# Side-chain changes in a minibinder against a Herpetosiphon protein

The target is the transcription activator effector binding protein from Herpetosiphon, or possibly one domain of it.

Target sequence: MQVYERAGLTIAGLATRTTNQAEADPRTGLIGPLYQRFFGENISQQLANADLTSRYGVYTNYASDHQGEYDLIVGHAVSSDQPQPDGLIQITIPAQRYLRWQGTIAQPSDVIGMWMHIWEYFSQPQLYQRSYTADFEYYDFAQPDQAEIWIAIQ

Starting binder sequence: MNLLEEFPDPEEASEFAKELLRNGDEEDRILAAQYLAYLYQFYAGELPGVEIDEEILEEIREVLR

Structure prediction before any mutation:
């Protein structure tokens, strides 16, 4: 697999803290409501200096591994450290190395399928270890049938 | 405007977002483009009214250029 080095990236938007177990049940899932608020309140237009051509879902502040608690931030890349309005958050992902998966989305479960493939990949002996610093989904609004998942490695 | 409160039916929301994309001011058009892409991702293959044809895709590209 190709290793990608990326410079630091600052993301601003909305955040929640959840587990994959909670997300498996719509009655306890927090990610759906987060996206509903993000678009329904037009958070994109409230962000300072945001790149509105794409969106990110950033998984970070892991309590342990992929089975523990984590934060999810949904938002946009921002080009400055300018403060965001109250109720909105900003995080900076450090410069680090990644493995990258890309897929075509023909149905909602395709992104889940990409994650399942990633978890299986790291469950086997392999050359790379996840750092659990920050991982992200990337969506280009001009390519709505495409998704990328970037996994941070040591 | 809160499209989720105005149009809880995703296909109706999609149709209104297409109108905003074509006829709205700059802020409304950006919102519409983002929302159309979002609805596609969550309903493609399940709701035909949220599909994005090439004409709509070109408008999204122009708005977000």

All structures and binding outcomes here are computed predictions, and none has been checked by experiment.

## Helix 3 and the edges of the interface

What does L64F, near the end of the binder's helix 3, do to the starting design?

Prediction: The modelled interaction gets much stronger. Phe64 lies against target Thr53 and Phe141, as leucine does, and its broader ring probably covers them better. Nearby, binder Tyr40 trades its packing against target Pro144 for Ile105, while binder Arg61 reaches Pro144. This variant becomes the working design, the baseline for changes until another outperforms it.

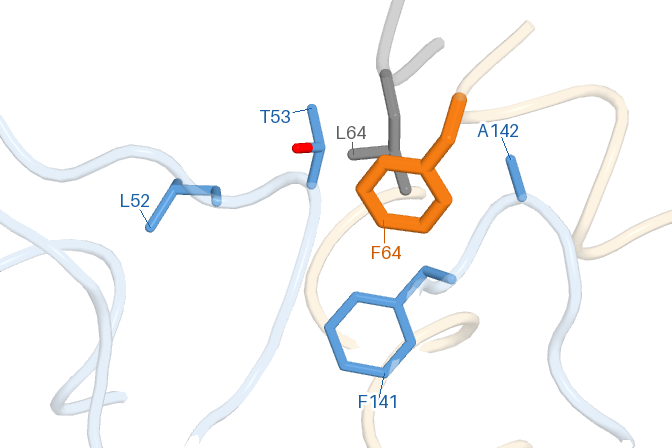
L64F, with the old side chain in gray, the new one in orange, and target Leu52, Thr53, Phe141 and Ala142 in blue. These views use one predicted model apiece and draw its polar contacts as dashes; the text counts only contacts that most of the models share.

How does L57Y, another leucine-to-aromatic change on helix 3, compare?

Prediction: Predicted binding is much weaker. Tyr57 keeps leucine's contact with target Pro144 and adds Gln143, but binder Gln41 loses its hydrogen bond to the Pro144 backbone. Binder Arg61 and Glu46 also part from target Pro144 and Pro108, respectively. The ring may crowd this loop and displace the binder. Leu57 stays.

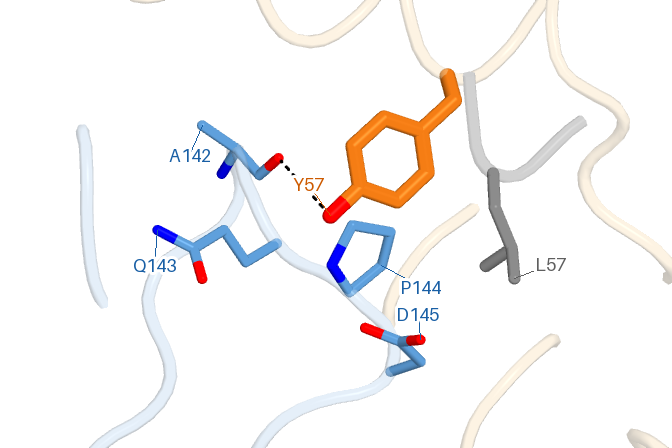
L57Y beside target Ala142, Gln143, Pro144 and Asp145.

What follows from L4Q in the binder's N-terminal loop?

Prediction: Predicted binding is about the same. Leu4 touches target Gln36, Phe39 and Gly40, whereas the polar glutamine touches only Gly40. The lost packing appears to contribute little, and the working design keeps Leu4.

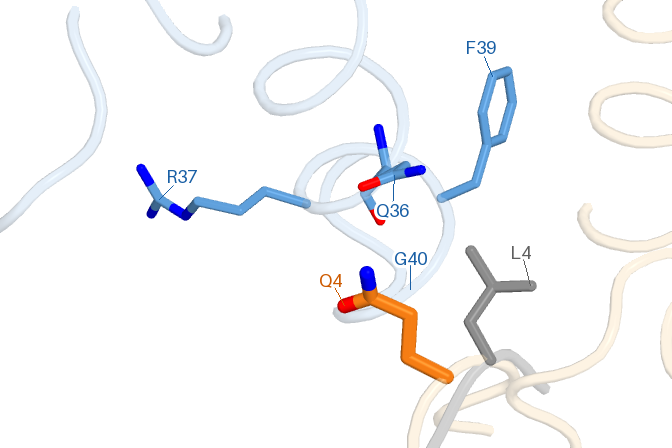
L4Q with target Gln36, Arg37, Phe39 and Gly40.

E27L removes a negative charge early in binder helix 2. What is the effect?

Prediction: The modelled interaction holds steady. Either side chain rests against target Gln45, a polar residue with little obvious preference for leucine. Binder Phe64 picks up target Ala142, while binder Leu31 leaves target Asn42. The change is not kept.

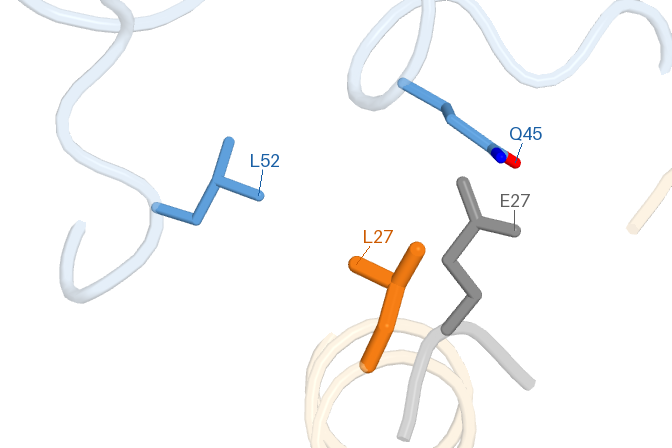
E27L near target Gln45 and Leu52.

What happens when F64Y adds a hydroxyl to the binder's ring?

Prediction: There is no clear shift in predicted binding. Tyr64 retains the contacts with target Thr53 and Phe141, adds Ala142, and hydrogen bonds to the backbone of target Leu52. That bond may only repay the cost of taking the hydroxyl out of water. Phe64 remains.

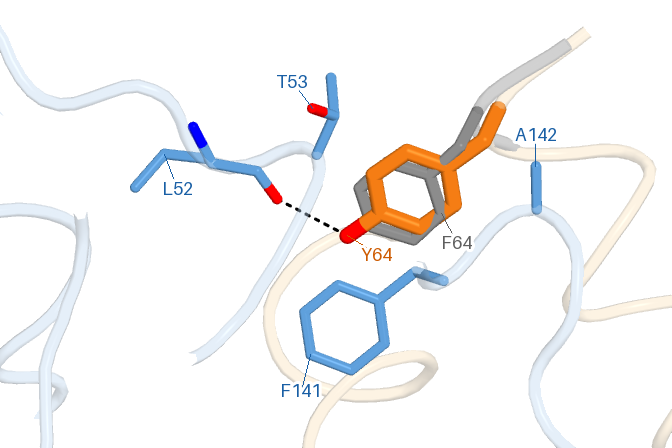
F64Y among target Leu52, Thr53, Phe141 and Ala142.

## Helix 2 and the loop that follows

How does the binder respond to A37K, in the middle of helix 2?

Prediction: The modelled interaction gets far weaker. Ala37 sits against target Phe141, but the lysine variant cannot be placed reliably on the target, so its contacts are unknown. A long, charged side chain plausibly fits poorly where a methyl group meets an aromatic ring. Ala37 is retained.

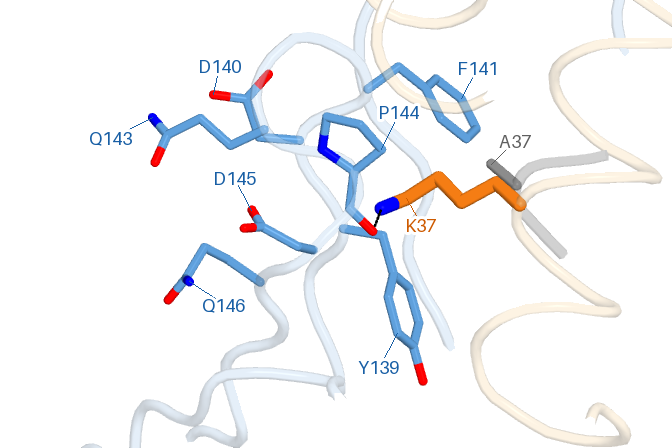
A37K with target Tyr139, Asp140, Phe141, Gln143, Pro144, Asp145 and Gln146.

What does E46F do in the binder loop after helix 2?

Prediction: Predicted binding stays level. Phenylalanine meets target Pro108 just as glutamate does, and binder Ile30 loses touch with target Leu52. Aromatic rings often stack well on proline, but this pairing brings no evident net benefit, so Glu46 stays.

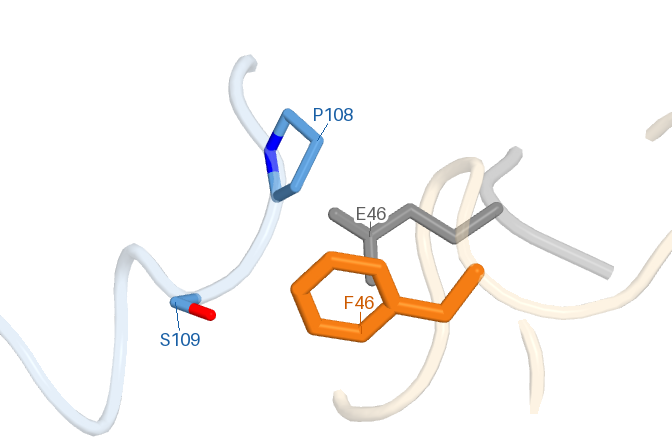
E46F next to target Pro108 and Ser109.

Y35F takes the hydroxyl off the binder's Tyr35. How does this variant fare?

Prediction: The modelled interaction is essentially unchanged. Both rings lean on target Phe39, which suggests that the hydroxyl adds little to this contact. The working design keeps its tyrosine.

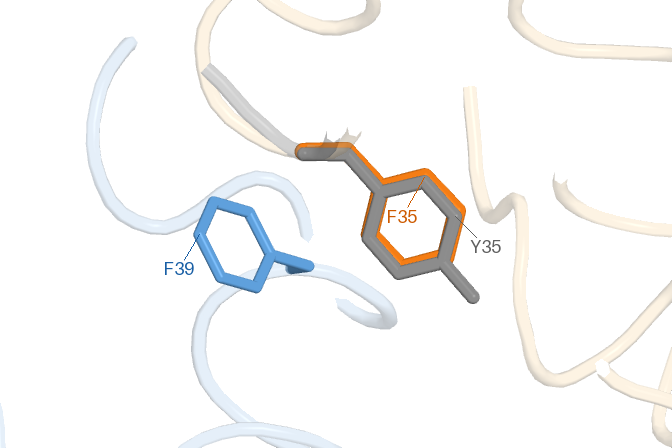
Binder change Y35F beside target Phe39.

What about Y38I, one turn farther along the same helix?

Prediction: Predicted binding is weaker. Binder Tyr38 lies against target Tyr35 and Phe39, while isoleucine contacts target Arg55 and Phe141 instead. Binder Leu4, Glu27 and Ile30 lose their respective contacts with target Gln36, Gln45 and Leu52, although binder Phe64 gains Ala142. The shorter, branched side chain probably cannot replace the ring in this aromatic cluster. Tyr38 stays.

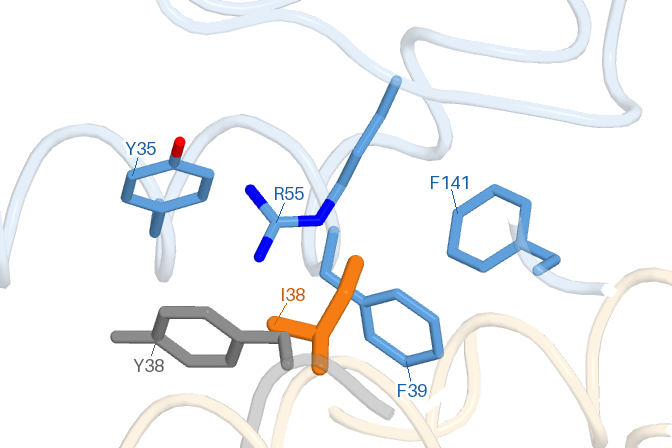
Y38I among target Tyr35, Phe39, Arg55 and Phe141.

What results when Q34L replaces a binder amide with a hydrocarbon?

Prediction: The modelled interaction gets weaker. Gln34 hydrogen bonds to target Ser44 and the Leu52 backbone while touching Phe141. Leucine keeps Phe141 and adds target Phe39, but can form neither bond. The contact of binder Ile30 with Leu52 and the bond from binder Gln41 to target Pro144 also go, though the backbone of binder Glu27 gains a bond to target Gln45. The amide's bonds seem worth more than extra nonpolar packing, and Gln34 is retained.

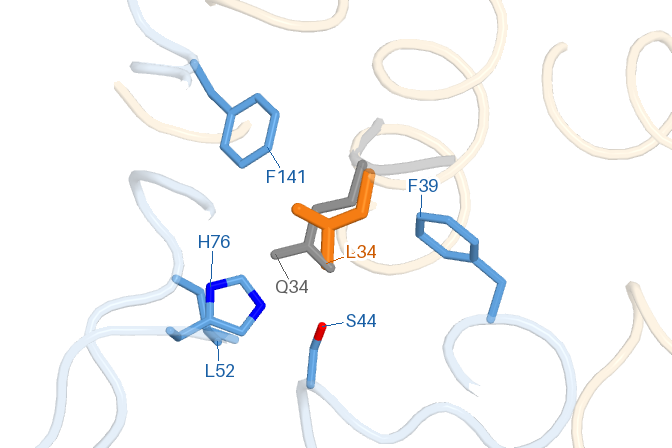
Q34L with target Phe39, Ser44, Leu52, His76 and Phe141.

## Around target Phe141 and Pro144

I60V shortens a side chain on binder helix 3 by one carbon. What follows?

Prediction: Predicted binding is much as before. Valine still reaches target Pro144, so the extra carbon of isoleucine appears dispensable. With nothing gained, Ile60 stays.

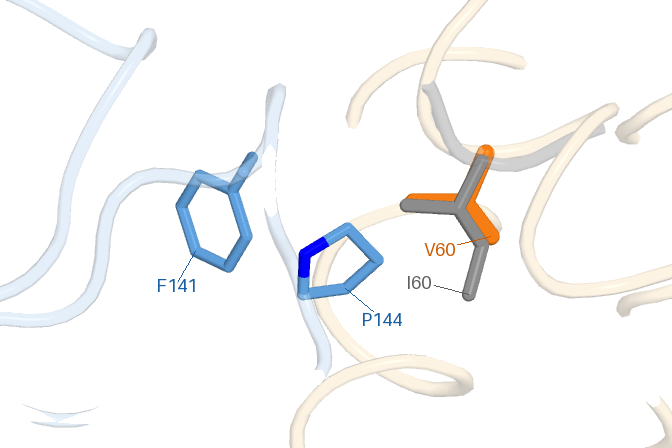
I60V near target Phe141 and Pro144.

How does F64A compare with the working design?

Prediction: This variant has weaker predicted binding. Ala64 touches target Phe141 and Ala142 but no longer reaches Thr53, and binder Asn2 loses its hydrogen bond to the backbone of target Gly40. Since phenylalanine outperforms both leucine and alanine, and tyrosine matches it, the site seems to favor a broad ring. Phe64 is kept.

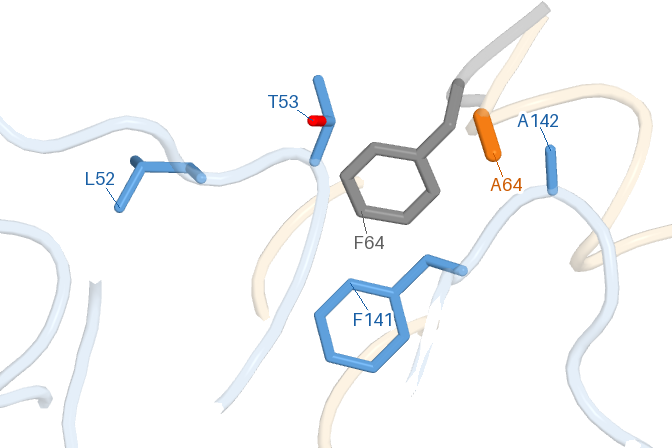
F64A with target Leu52, Thr53, Phe141 and Ala142.

Back on binder helix 2, what is the effect of A37L?

Prediction: The modelled interaction gets weaker. Leucine adds target Pro144 to alanine's contact with Phe141, and binder Leu31 and Gln34 now touch target Phe39. However, Gln34 loses its bond to the target Leu52 backbone, and binder Leu4 and Tyr40 separate from target Gly40 and Asp145, respectively. Taken with A37K, this suggests that the helix needs a small residue here to seat properly. Ala37 stays.

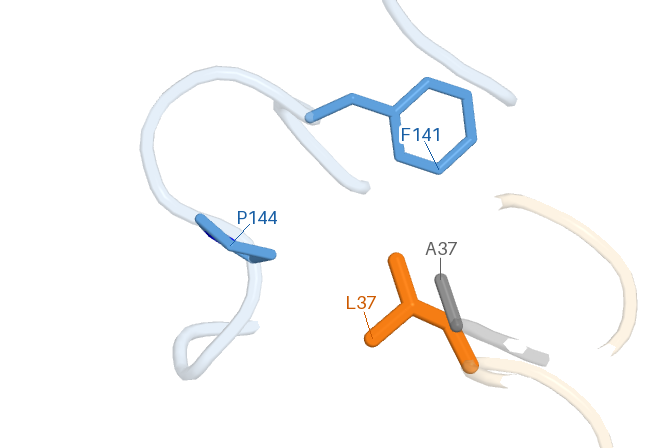
A37L beside target Phe141 and Pro144.

## The start of helix 2

What happens when L31A trims a binder leucine to a methyl group?

Prediction: Predicted binding is about equal. Leu31 rests on target Asn42, whereas alanine only grazes Asn42 and Gln45, and binder Phe64 gains a contact with target Ala142. Leucine against this polar patch seems to offer little. The change is not carried forward.

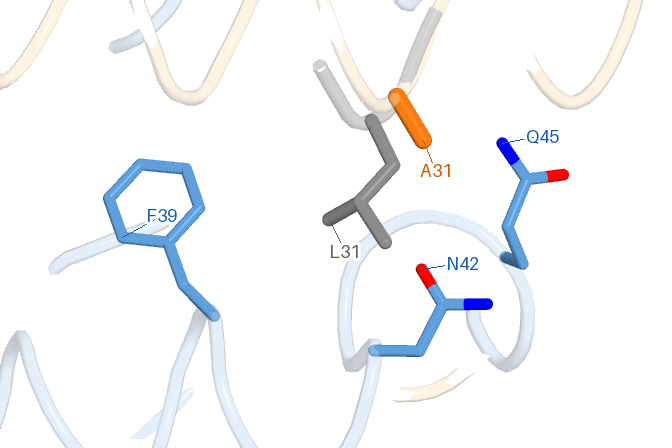
L31A near target Phe39, Asn42 and Gln45.

E27K reverses the charge at binder position 27. How does the interaction respond?

Prediction: Predicted binding is stronger. Lys27 keeps the contact with target Gln45 and adds a hydrogen bond to it through its own backbone, while binder Asn2 loses its bond to target Gly40. A backbone bond does not require lysine, so the contacts explain the gain only partly. Because removing the charge with E27L makes no clear difference, the positive charge itself may help. E27K joins L64F in the working design.

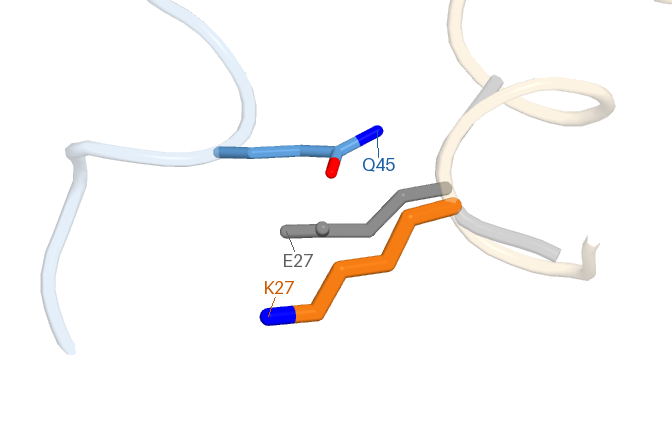
E27K next to target Gln45.

## Helix 3 and the flanking contacts

What does L57V do on binder helix 3?

Prediction: The modelled interaction gets weaker. Valine touches target Pro144 as leucine does, and binder Arg61 even gains packing against target Ala142 and a hydrogen bond to its backbone, so the contacts do not explain the loss. Valine is less favorable in helices, and the result with tyrosine also hints that leucine's shape matters. Leu57 remains.

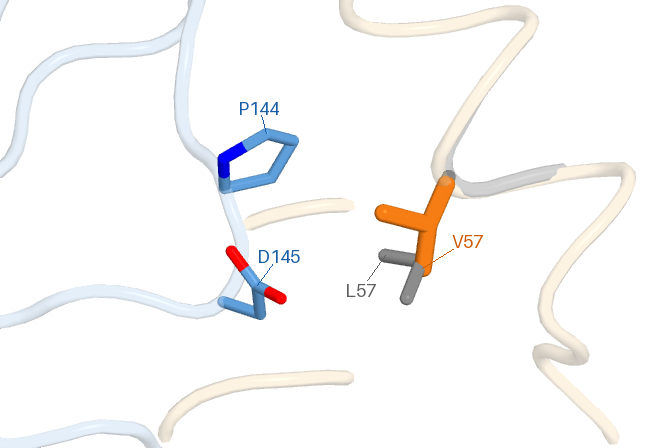
L57V beside target Pro144 and Asp145.

How does R61H, a turn along that helix, affect the design?

Prediction: Predicted binding is weaker. Binder Arg61 lies against target Pro144 and forms a salt bridge with Asp145. Histidine gives up both, instead touching target Ala142 and hydrogen bonding to its backbone. Being shorter and mostly neutral, it probably cannot make up for the charge pair. Arg61 stays.

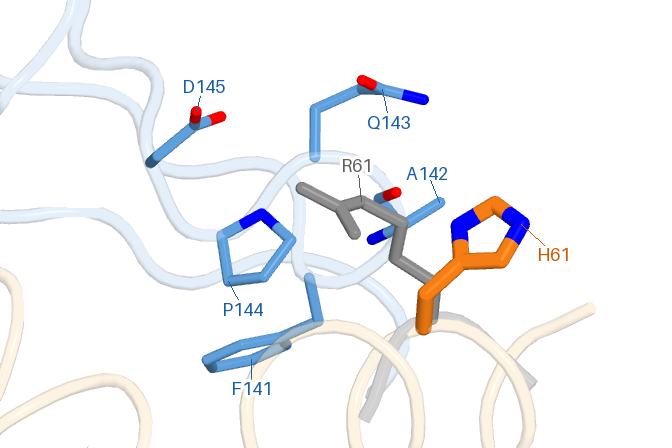
R61H with target Phe141, Ala142, Gln143, Pro144 and Asp145.

F42M swaps a ring for a flexible chain late in binder helix 2. What is the result?

Prediction: The modelled interaction is about as strong as before. Phe42 contacts target Tyr35 and Tyr139, while methionine merely brushes target Pro108. Binder Ala44 also meets Pro108, and binder Ile30 leaves target Leu52. The contacts do not show why losing the aromatic packing costs so little. Phe42 is kept.

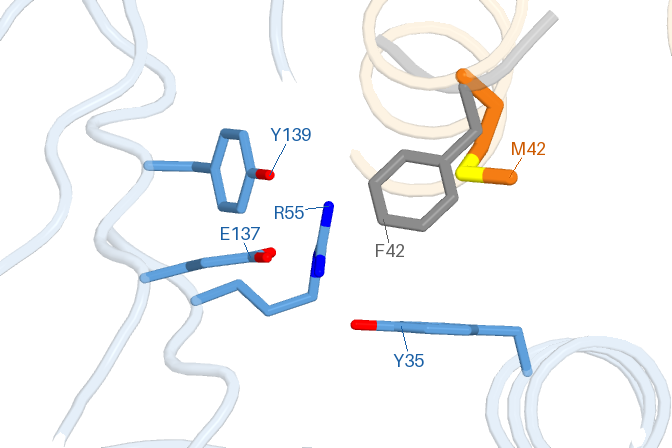
F42M among target Tyr35, Arg55, Glu137 and Tyr139.

What comes of L4S, which puts a small polar residue in the binder's N-terminal loop?

Prediction: Predicted binding shows no clear difference. Leu4 contacts target Gln36 and Gly40, whereas serine only skims Gly40, and binder Asn2 regains its hydrogen bond to the Gly40 backbone. As with L4Q, the position appears tolerant. Leu4 stays.

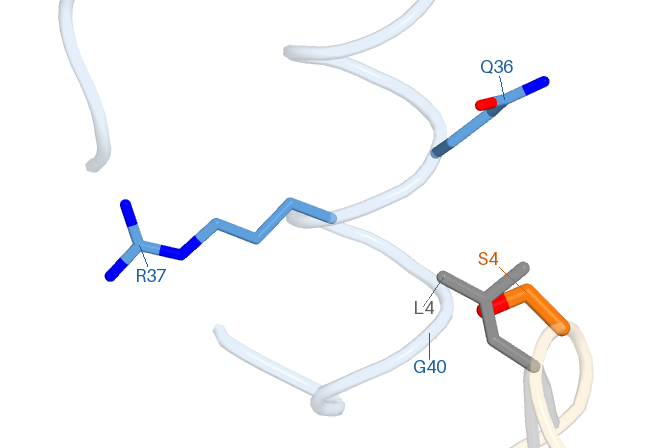
L4S near target Gln36, Arg37 and Gly40.

## What the target favors at its interface

The best design overall is L64F/E27K, whose predicted binding is much stronger than that of the starting design and whose interface is modelled with confidence.

Final binder sequence: MNLLEEFPDPEEASEFAKELLRNGDEKDRILAAQYLAYLYQFYAGELPGVEIDEEILEEIREVFR

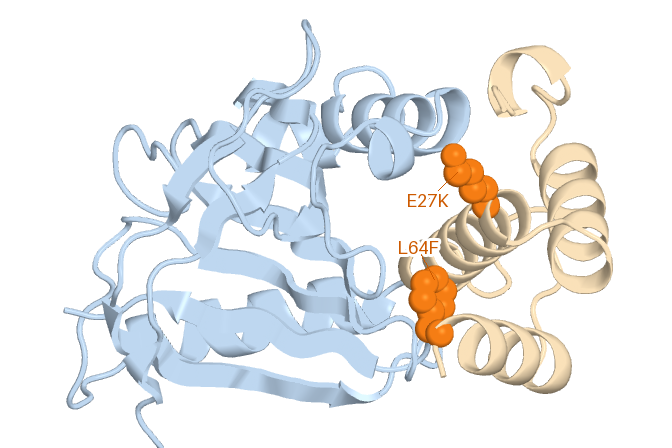
The whole final complex, with the target in pale blue, the binder in pale orange, and binder Lys27 and Phe64 as orange spheres.

The predictions favor aromatic rings at binder position 64, against target Thr53 and Phe141, and at position 38, against target Tyr35 and Phe39. They prefer a small alanine at position 37, facing target Phe141, and leucine at 57, beside target Pro144.

Among polar binder residues, they favor Gln34 for its hydrogen bonds to target Ser44 and Leu52, Arg61 opposite target Asp145, and lysine at 27, beside target Gln45. Binder Tyr40 and Gln41 also form hydrogen bonds across the interface, but no variant tests their importance. Binder positions 4, 31, 35, 42, 46 and 60 tolerate the single changes tried.

For stronger predicted binding, avoid bulk at 37, tyrosine or valine at 57, loss of the ring at 38 or 64, and changes that give up the polar contacts of 34 or 61.